Substitutions in an antibody Fv against NADH-quinone oxidoreductase subunit F

The target was NADH-quinone oxidoreductase subunit F from Eubacteriales, possibly just one domain of it.

Target sequence: MRVTICIGSACHLKGSREIIQQLQELVTEHGLSEKVDLNGSFCSGNCVNGVCVTVDDKLYSLKPDDTKEFFEKEILGRL

Starting Fv, with heavy (H:) and light (L:) chains each numbered sequentially: VH: EVQLQQSGAELVRAGSSVKMSCKASGYTFTDYYMNWVKQRPGQGLEWIGYINPGNGDTKYNEKFKGKTTLTVDKSSSTAYMQLRSLTSEDSAVYFCARLIIPLSPSSKPYWGQGTTLTVSS VL: DIQMTQTTSSLSASLGDRVTISCRASQDLSKFLNWYQQKPDGTVKLLIYYASRLQSGVPSRFSGSGSGTDYSLTISNLEQEDIATYFCQQTYSETSTFGGGTKLEIK

Computed backbone of the complex, before any changes:
């Protein structure tokens, strides 16, 4: 499973680094470090309502407070 | 298997231009930025810039603006770097690299084997 | 552009030693910093990502630490295969940059 988080300057202001830290912790805590490829990219800033996150080519818009629920539903629940 | 196969060594005259290639295989070429890195003999790595193969957008190290042009051919999964107005300072090994921003241990960057450029006077 | 400084360009140590290689950035990187190893044959390998996290397949004698502008790579129990040049790389900005490198030699 490939999860890409936007780390461009627009997404930085929307909290992408906090989302990254939470996802890194959740992936480690669930023993998923070898199954989930977390990576960053610089997007063009097309994410109007949050931080762009892609899971296996499916695009999401995330806020830091939504990260745990997103992980449980869209990462863990899809494994 | 992800592979980045670079074009062969070049010997060129000062003042001329050169264009080297990096053919990608084993992954979707348009999904990852392609980076270029310079290394002079006995010296460190210098990031030159990257290209987004999906849309052609580039970003350059300021030192290399005007010296370097990055392009891609999506149909052949090949990235190109052109260097112009060559001097002896351009003599180096040049790498293409699929440098990602790894955030987990399963994320892996890939490097080409390097292209040696020698600029003669 | 973010300037990356490795003030030690060359380092000699004995087998079994613990060595530390430093990297300083011109601004806060928020841990977006990688460490690479380049073997004498030119082969480049990622060791550490996100300042302190170990890449898959990298021996645990390698570790990274730091935050803000100051980062370090530590090699414990130095082995012959660790003869290489070590580079830090910032990934905080789109214009990624490398440190000048630290060449490690065995006495």
């Amino acid at each position: 499973m490939r999860v890409t988080i936007c780390i461009g300057s627009a997404c930085h202001l929307k909290g992408s680094r906090e989302i990254i830290q939470q996802l890194q912790e959740l992936v480690t805590e669930h023993g998923l470090s070898e199954k989930v490829d977390l990576n960053g990219s610089f997007c063009s800033g097309n994410c109007v309502n949050g931080v762009c996150v892609t899971v296996d080519d499916k695009l999401y818009s995330l806020k830091p407070d939504d990260t745990k629920e997103f992980f449980e539903k869209e990462i863990l629940g899809r494994l | 298997e992800v592979q980045l196969q670079q074009s062969g060594a070049e010997l060129v005259r000062a003042g001329s231009s050169v264009k080297m290639s990096c053919k990608a295989s084993g992954y979707t070429f348009t999904d990852y930025y392609m980076n270029w890195v310079k290394q002079r003999p006995g010296q460190g790595l210098e990031w030159i810039g990257y290209i987004n193969p999906g849309n052609g957008d580039t970003k350059y190290n300021e030192k290399f603006k005007g010296k370097t042009t990055l392009t891609v051919d999506k149909s052949s999964s090949t990235a190109y770097m052109q260097l112009r107005s060559l001097t002896s300072e351009d003599s180096a090994v040049y790498f293409c690299a699929r440098l990602i921003i790894p955030l987990s241990p399963s994320s892996k960057p890939y490097w080409g084997q390097g292209t040696t450029l020698t600029v003669s006077s | 552009d973010i300037q990356m400084t490795q003030t030690t360009s060359s380092l000699s140590a004995s087998l079994g030693d613990r060595v530390t290689i430093s990297c300083r950035a011109s601004q806060d990187l928020s841990k977006f910093l990688n460490w690479y190893q380049q073997k004498p044959d030119g082969t480049v390998k990622l060791l550490i990502y996100y300042a302190s996290r170990l890449q898959s397949g990298v021996p645990s004698r390698f570790s990274g630490s730091g935050s803000g502008t100051d980062y370090s790579l530590t090699i414990s129990n130095l082995e012959q295969e660790d003869i290489a040049t070590y580079f830090c790389q910032q990934t905080y900005s789109e214009t990624s940059t490398f440190g000048g490198g630290t060449k490690l030699e065995i006495k």

All structures and binding outcomes here were predicted from modelled complexes, not measured.

The first step was L:Ser30→Asp, at a CDR-L1 serine that only grazed the target's Arg17. With it, the binder was predicted to hold the target more firmly. The aspartate lay against Arg17 in a salt bridge, and giving that helical arginine an acidic partner probably explained the gain. This design became the reference, the best so far.

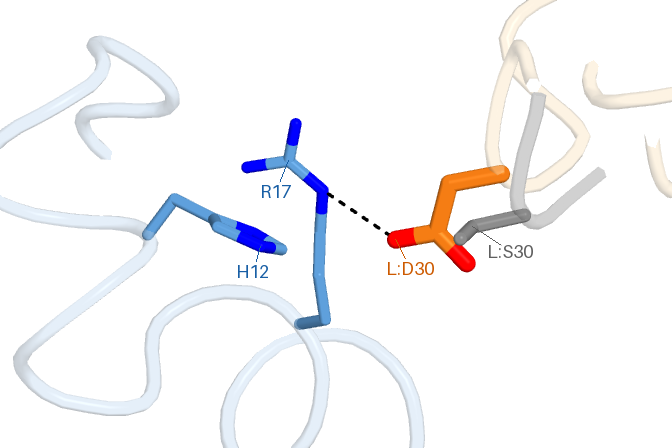
L:Ser30→Asp near His12 and Arg17, with the old side chain gray, the new one orange and target residues blue. Throughout, dashed lines are the polar contacts of just the one model drawn; the text counts only contacts that most of the models share.

Next came H:Ser106→Ala + L:Thr91→Val + L:Tyr92→Asp. In CDR-H3, H:Ser106 had hydrogen-bonded to the backbone of target Ser33 and Val36 and touched Glu34. In CDR-L3, L:Thr91 had brushed Ile7 and Phe42, and L:Tyr92 only Phe42. Predicted affinity rose, and all three were carried forward. The alanine made a main-chain bond to Ser33 and rested on Glu34 and Asp37, the valine remained marginal, and L:Asp92 formed another salt bridge to Arg17. That bridge was a plausible cause, though not isolated.

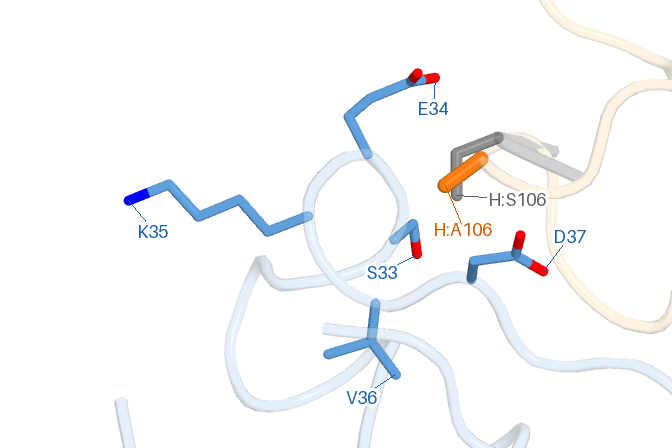
H:Ser106→Ala beside target residues Ser33 to Asp37.

H:Asp31→Lys + H:Leu103→Gln + H:Ser107→Thr followed. H:Asp31 had skimmed target Arg2, and H:Ser107 had hydrogen-bonded to Asp37. H:Leu103 had nestled against Ile20, Leu38 and Asn39, its backbone bonding to Gln24 and Leu38. The modelled binder became far less sticky and had no reliable pose. A polar amide may have suited the leucine's largely hydrophobic site poorly, but any of the three could have contributed.

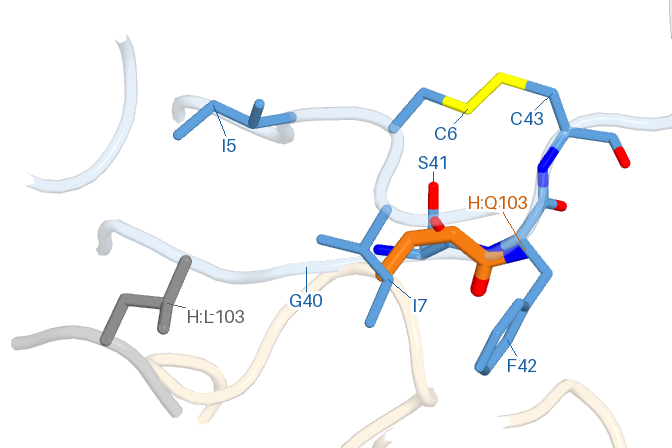
H:Leu103→Gln overlaid on the reference pose, near target Ile5, Ile7, Gly40 and Phe42.

In H:Ser104→Ile + H:Ser107→Asn + L:Phe32→Asp, the Asp37 partner changed along with two other interface residues. H:Ser104 had sat against target Leu38, hydrogen-bonding to the backbone there and at Val36, while L:Phe32 had covered Ile7, Arg17 and Ile20. The predicted hold was much weaker, and no convincing complex emerged. Losing the hydroxyls and putting a charge against two isoleucines were both plausible costs.

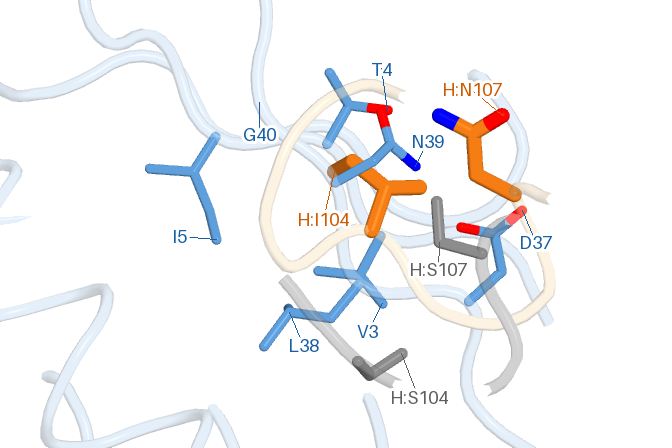
H:Ser104→Ile + H:Ser107→Asn overlaid on the reference pose, near target Asp37 to Gly40.

H:Asp31→Tyr + H:Ser104→Phe + L:Phe32→Ser revisited the light touch on Arg2, the bonds to Val36 and Leu38, and the ring over Ile7 and Ile20. Computed affinity fell steeply, leaving the binding mode uncertain. I suspect crowding at H:104, lost hydrophobic cover at L:32, or both.

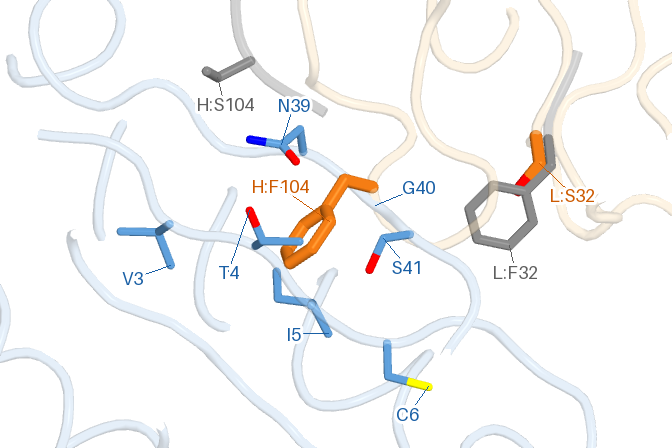
H:Ser104→Phe + L:Phe32→Ser overlaid on the reference pose, near target Ile5, Asn39 and Gly40.

The next step was H:Tyr32→Asn + H:Ile101→Val + H:Ser107→Tyr. H:Tyr32 had leaned on target Arg2, and H:Ser107 had bonded to Asp37. H:Ile101 had contacted Ile7, Gly40 and Phe42, with a main-chain bond to Gly40. The binder came out less sticky in the prediction. The asparagine hydrogen-bonded to Arg2, but the shorter valine no longer reached Phe42, and H:Tyr107 touched Asp37 without bonding to it. Those losses perhaps outweighed the new bond.

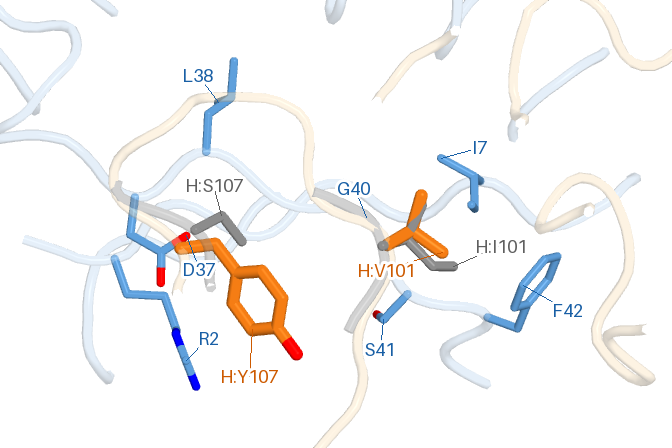
H:Ile101→Val + H:Ser107→Tyr with target Ile7, Asp37, Gly40 and Phe42.

H:Ser104→Arg then changed only the serine bonded to the Val36 and Leu38 backbone. The binder was predicted to grip far less firmly and could not be placed with confidence. A long, charged side chain probably could not fit where a small hydroxyl had tucked against the target strand.

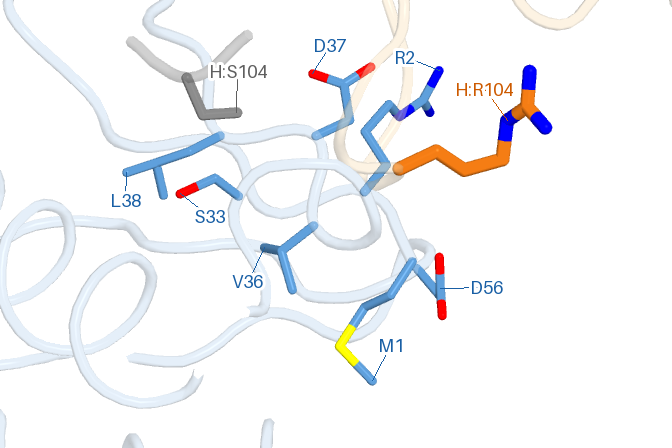
H:Ser104→Arg overlaid on the reference pose, near target Ser33, Val36, Asp37 and Leu38.

H:Ile100→Thr + L:Lys31→Leu + L:Thr95→Val involved three CDR residues with no persistent target contact. Predicted affinity rose, and this became the reference. The new residues made no lasting contact either, so the contacts did not explain the gain; an effect on loop conformation is only a guess.

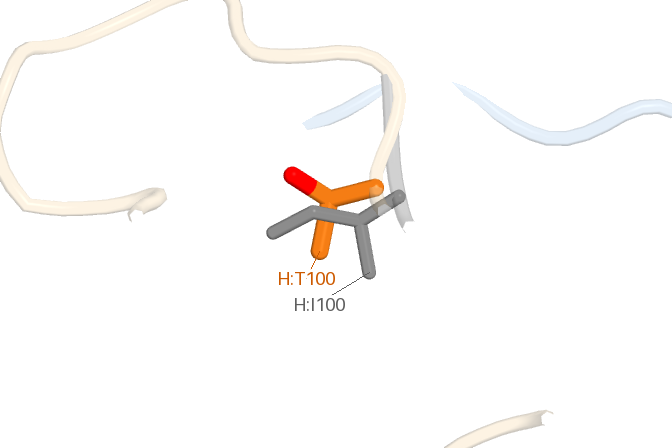
H:Ile100→Thr, with no target residue near enough to draw.

H:Ser104→Thr returned to the serine lying against Val36 and Leu38. It left the modelled binder about as sticky as before, and the reference stood. Threonine reproduced the serine's contacts, suggesting that the site accepted an extra methyl group while the hydroxyl remained.

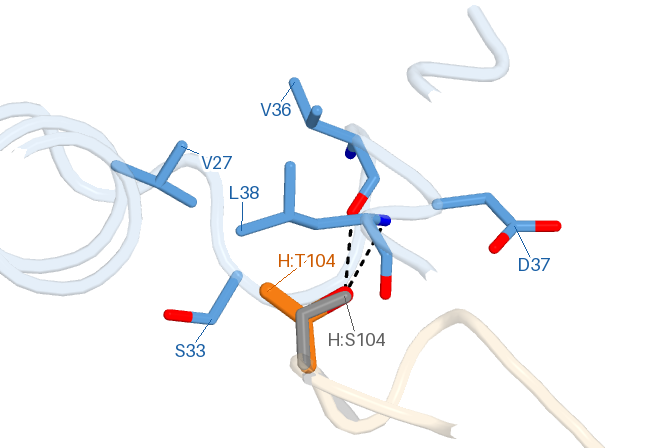
H:Ser104→Thr with target Val27, Ser33, Val36 and Leu38.

H:Ala106→Ser + L:Asp30→Ser + L:Val91→Thr restored three starting residues. The alanine had contacted target Ser33, Glu34 and Asp37, the aspartate had paired with Arg17, and the valine had grazed Ile7 and Phe42. The predicted hold was about as firm, and the reversions were not kept. H:Ser106 bonded to the backbone of Ser33, Val36 and Asp37, L:Thr91 stayed peripheral, and L:Ser30 touched Arg17 without a salt bridge. Perhaps L:Asp92 satisfied the arginine alone, or the serine's bonds offset the loss.

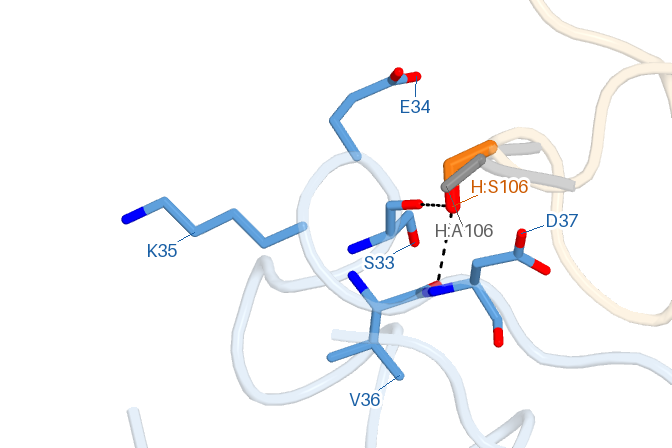
H:Ala106→Ser beside target residues Ser33 to Asp37.

H:Tyr32→Val + H:Leu103→Arg + H:Ser104→Asn replaced the ring on Arg2 and the adjacent pair bonded to the Leu38 backbone. Computed affinity dropped sharply, with no dependable pose. A charge in the leucine's hydrophobic site and an amide in place of the hydroxyl could each have disrupted pairing with the target strand.

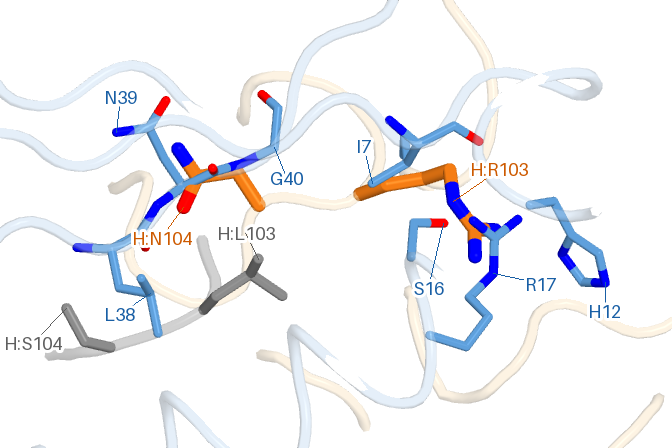
H:Leu103→Arg + H:Ser104→Asn overlaid on the reference pose, near target Ile7, Arg17 and Leu38.

Then came H:Asp31→Tyr + H:Tyr32→Asp + L:Val91→Thr. In this reference, H:Asp31 bonded to target Arg2 through its backbone, H:Tyr32 rested on that arginine, and L:Val91 hardly touched Ile7 and Phe42. Predicted stickiness was essentially unchanged, so the reference stayed. H:Tyr31 kept the backbone bond, H:Asp32 formed a salt bridge with Arg2, and L:Thr91 remained marginal. This edge seemed permissive, with a charge pair roughly replacing ring packing.

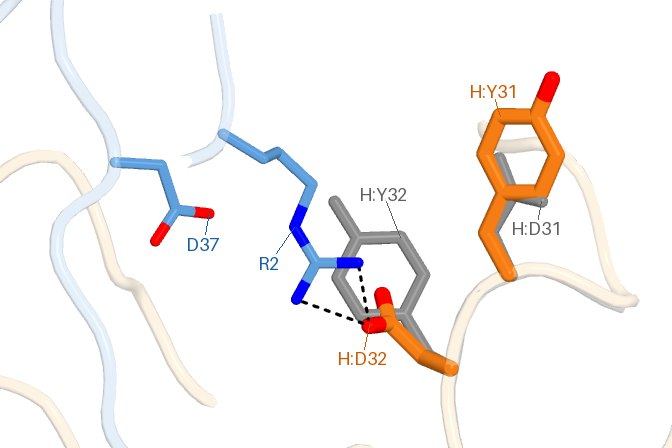
H:Asp31→Tyr + H:Tyr32→Asp with target Arg2 and Asp37.

H:Ile101→Trp + H:Leu103→Gly + L:Tyr50→Thr altered the isoleucine on Ile7 and Phe42, the leucine on Ile20 and Leu38, and a CDR-L2 tyrosine on Ile20 and Gln24. The binder was expected to hold far less firmly, and its placement was unresolved. Tryptophan may have overfilled one site while the smaller residues left Ile20 uncovered.

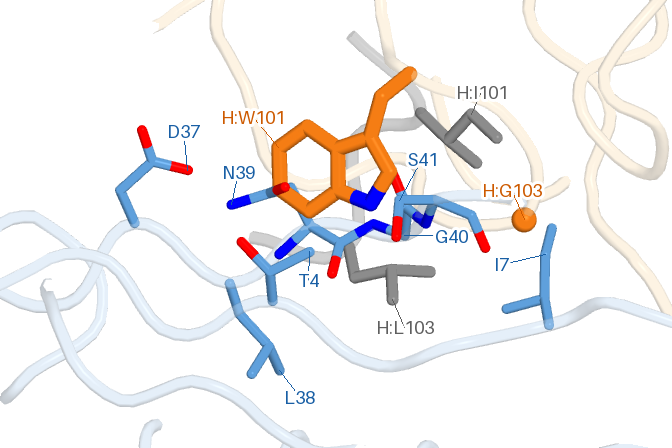
H:Ile101→Trp + H:Leu103→Gly overlaid on the reference pose, near target Ile7, Leu38 and Gly40.

In H:Asp31→Trp + H:Pro105→Tyr + L:Ser56→Lys, the aspartate had bonded to target Arg2, the proline had touched Ser33, and the serine had hydrogen-bonded to Glu34. Predicted affinity fell a long way. Locally, contacts grew: tryptophan kept the backbone bond and lay on Arg2, H:Tyr105 reached both Ser33 and Glu34, lysine formed a salt bridge with Glu34, and H:Tyr32 gained a bond to Asp37. However, H:Ala106 lost its bond to Ser33, and L:Phe32 and L:Tyr50 both left Ile20. The bulkier rim probably shifted the binder off more valuable contacts.

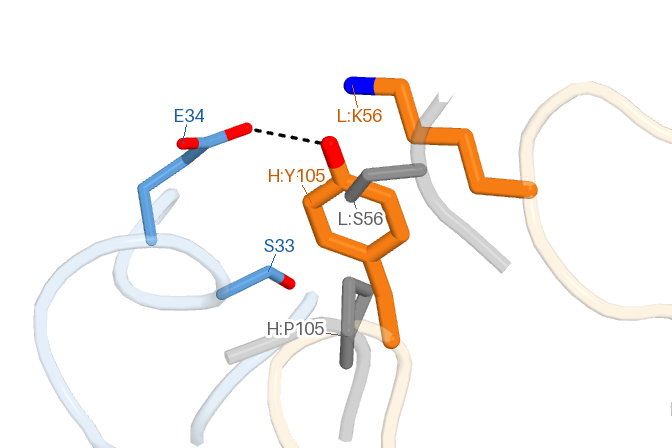
H:Pro105→Tyr + L:Ser56→Lys with target Ser33 and Glu34.

H:Ser107→Pro + L:Asp30→Ser + L:Phe32→Asp changed the hydrogen-bond partner of Asp37, a salt-bridge partner of Arg17, and the ring over Ile7 and Ile20. The computed binder was much less sticky and lacked a trustworthy pose. Since L:Ser30 had been tolerated earlier, suspicion fell on the proline's constraint on CDR-H3 and the missing ring.

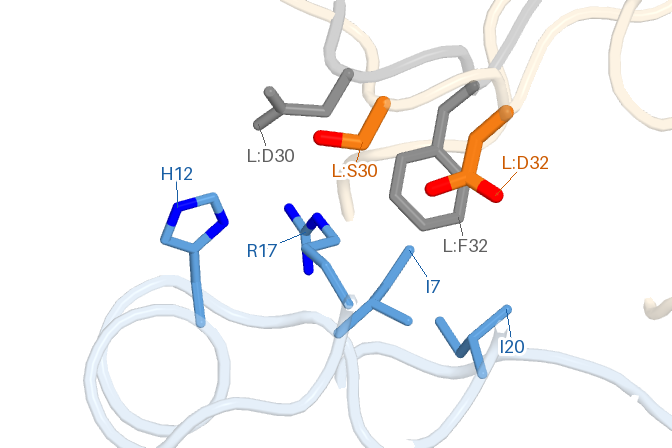
L:Asp30→Ser + L:Phe32→Asp overlaid on the reference pose, near target Ile7, His12, Arg17 and Ile20.

H:Ile101→Thr changed just the residue seated on Ile7, Gly40 and Phe42. The predicted grip was far weaker, with no well-defined complex. The similarly sized valine had at least kept a pose, so polarity in this hydrophobic patch probably added to the cost of shortening the side chain.

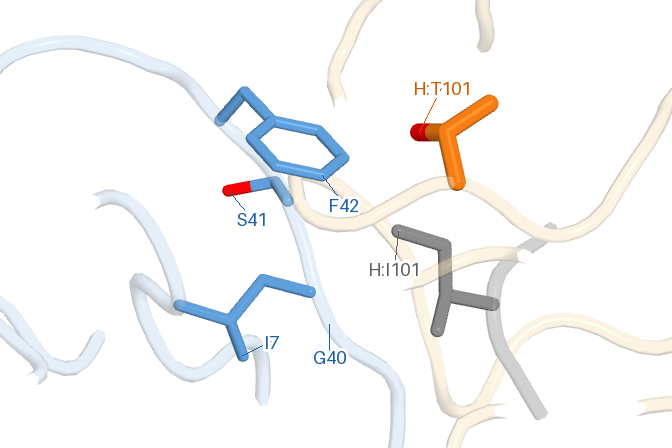
H:Ile101→Thr overlaid on the reference pose, near target Ile7, Gly40, Ser41 and Phe42.

H:Tyr32→Leu + H:Pro105→Met + L:Arg53→Glu replaced the ring on Arg2, the proline on Ser33, and an arginine that lay against Gln24 and hydrogen-bonded to it. Modelled affinity fell heavily, and the pose was unreliable. H:32 had accepted change before, so a loosened CDR-H3 or the charge reversal seemed the likelier cause.

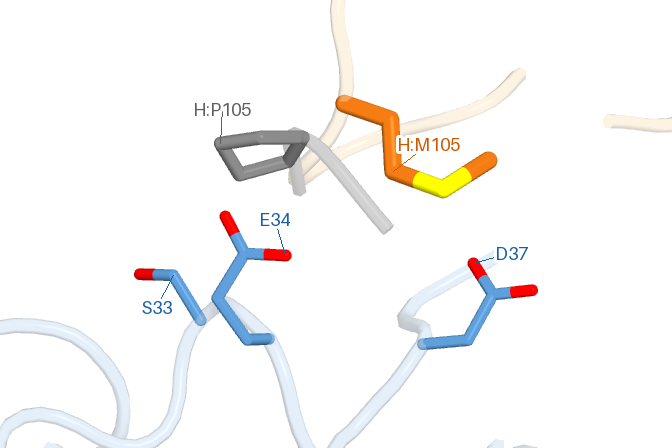
H:Pro105→Met with target Ser33, Glu34 and Asp37.

The best design overall carried L:Ser30→Asp + H:Ser106→Ala + L:Thr91→Val + L:Tyr92→Asp + H:Ile100→Thr + L:Lys31→Leu + L:Thr95→Val. It was predicted to bind far better than the start, with a confidently modelled interface.

Its sequence: VH: EVQLQQSGAELVRAGSSVKMSCKASGYTFTDYYMNWVKQRPGQGLEWIGYINPGNGDTKYNEKFKGKTTLTVDKSSSTAYMQLRSLTSEDSAVYFCARLTIPLSPASKPYWGQGTTLTVSS VL: DIQMTQTTSSLSASLGDRVTISCRASQDLDLFLNWYQQKPDGTVKLLIYYASRLQSGVPSRFSGSGSGTDYSLTISNLEQEDIATYFCQQVDSEVSTFGGGTKLEIK

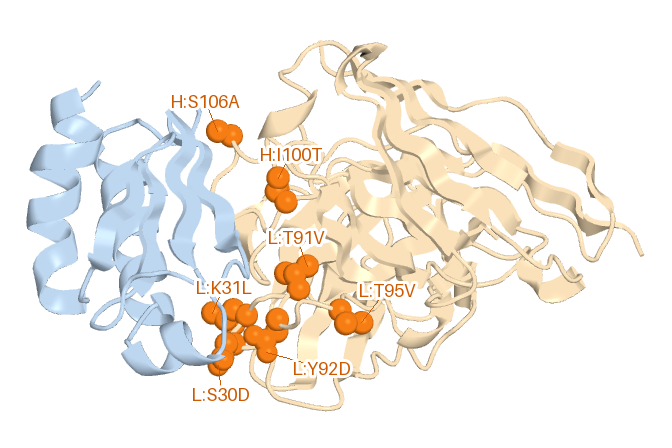
The final complex, with the target pale blue, the binder pale orange and side chains that differ from the start as orange spheres.

For this target, the predictions favored a CDR-H3 paired with the backbone from Val36 to Gly40, with hydrophobic isoleucine at H:101 against Ile7 and Phe42 and a small hydroxyl residue, serine or threonine, at H:104. They favored acidic partners for Arg17 at L:30 and L:92, although one may suffice. On evidence from combined substitutions only, they also favored keeping H:Leu103, L:Phe32 and L:Tyr50 around Ile20, H:Pro105 at Ser33, H:Ser107 at Asp37 and L:Arg53 at Gln24. H:31, H:32, H:106 and L:91 allowed some variation. The changes to avoid were polarity on the hydrophobic patches, bulk or charge at H:104, and extra rim contacts gained at the expense of packing on Ile20.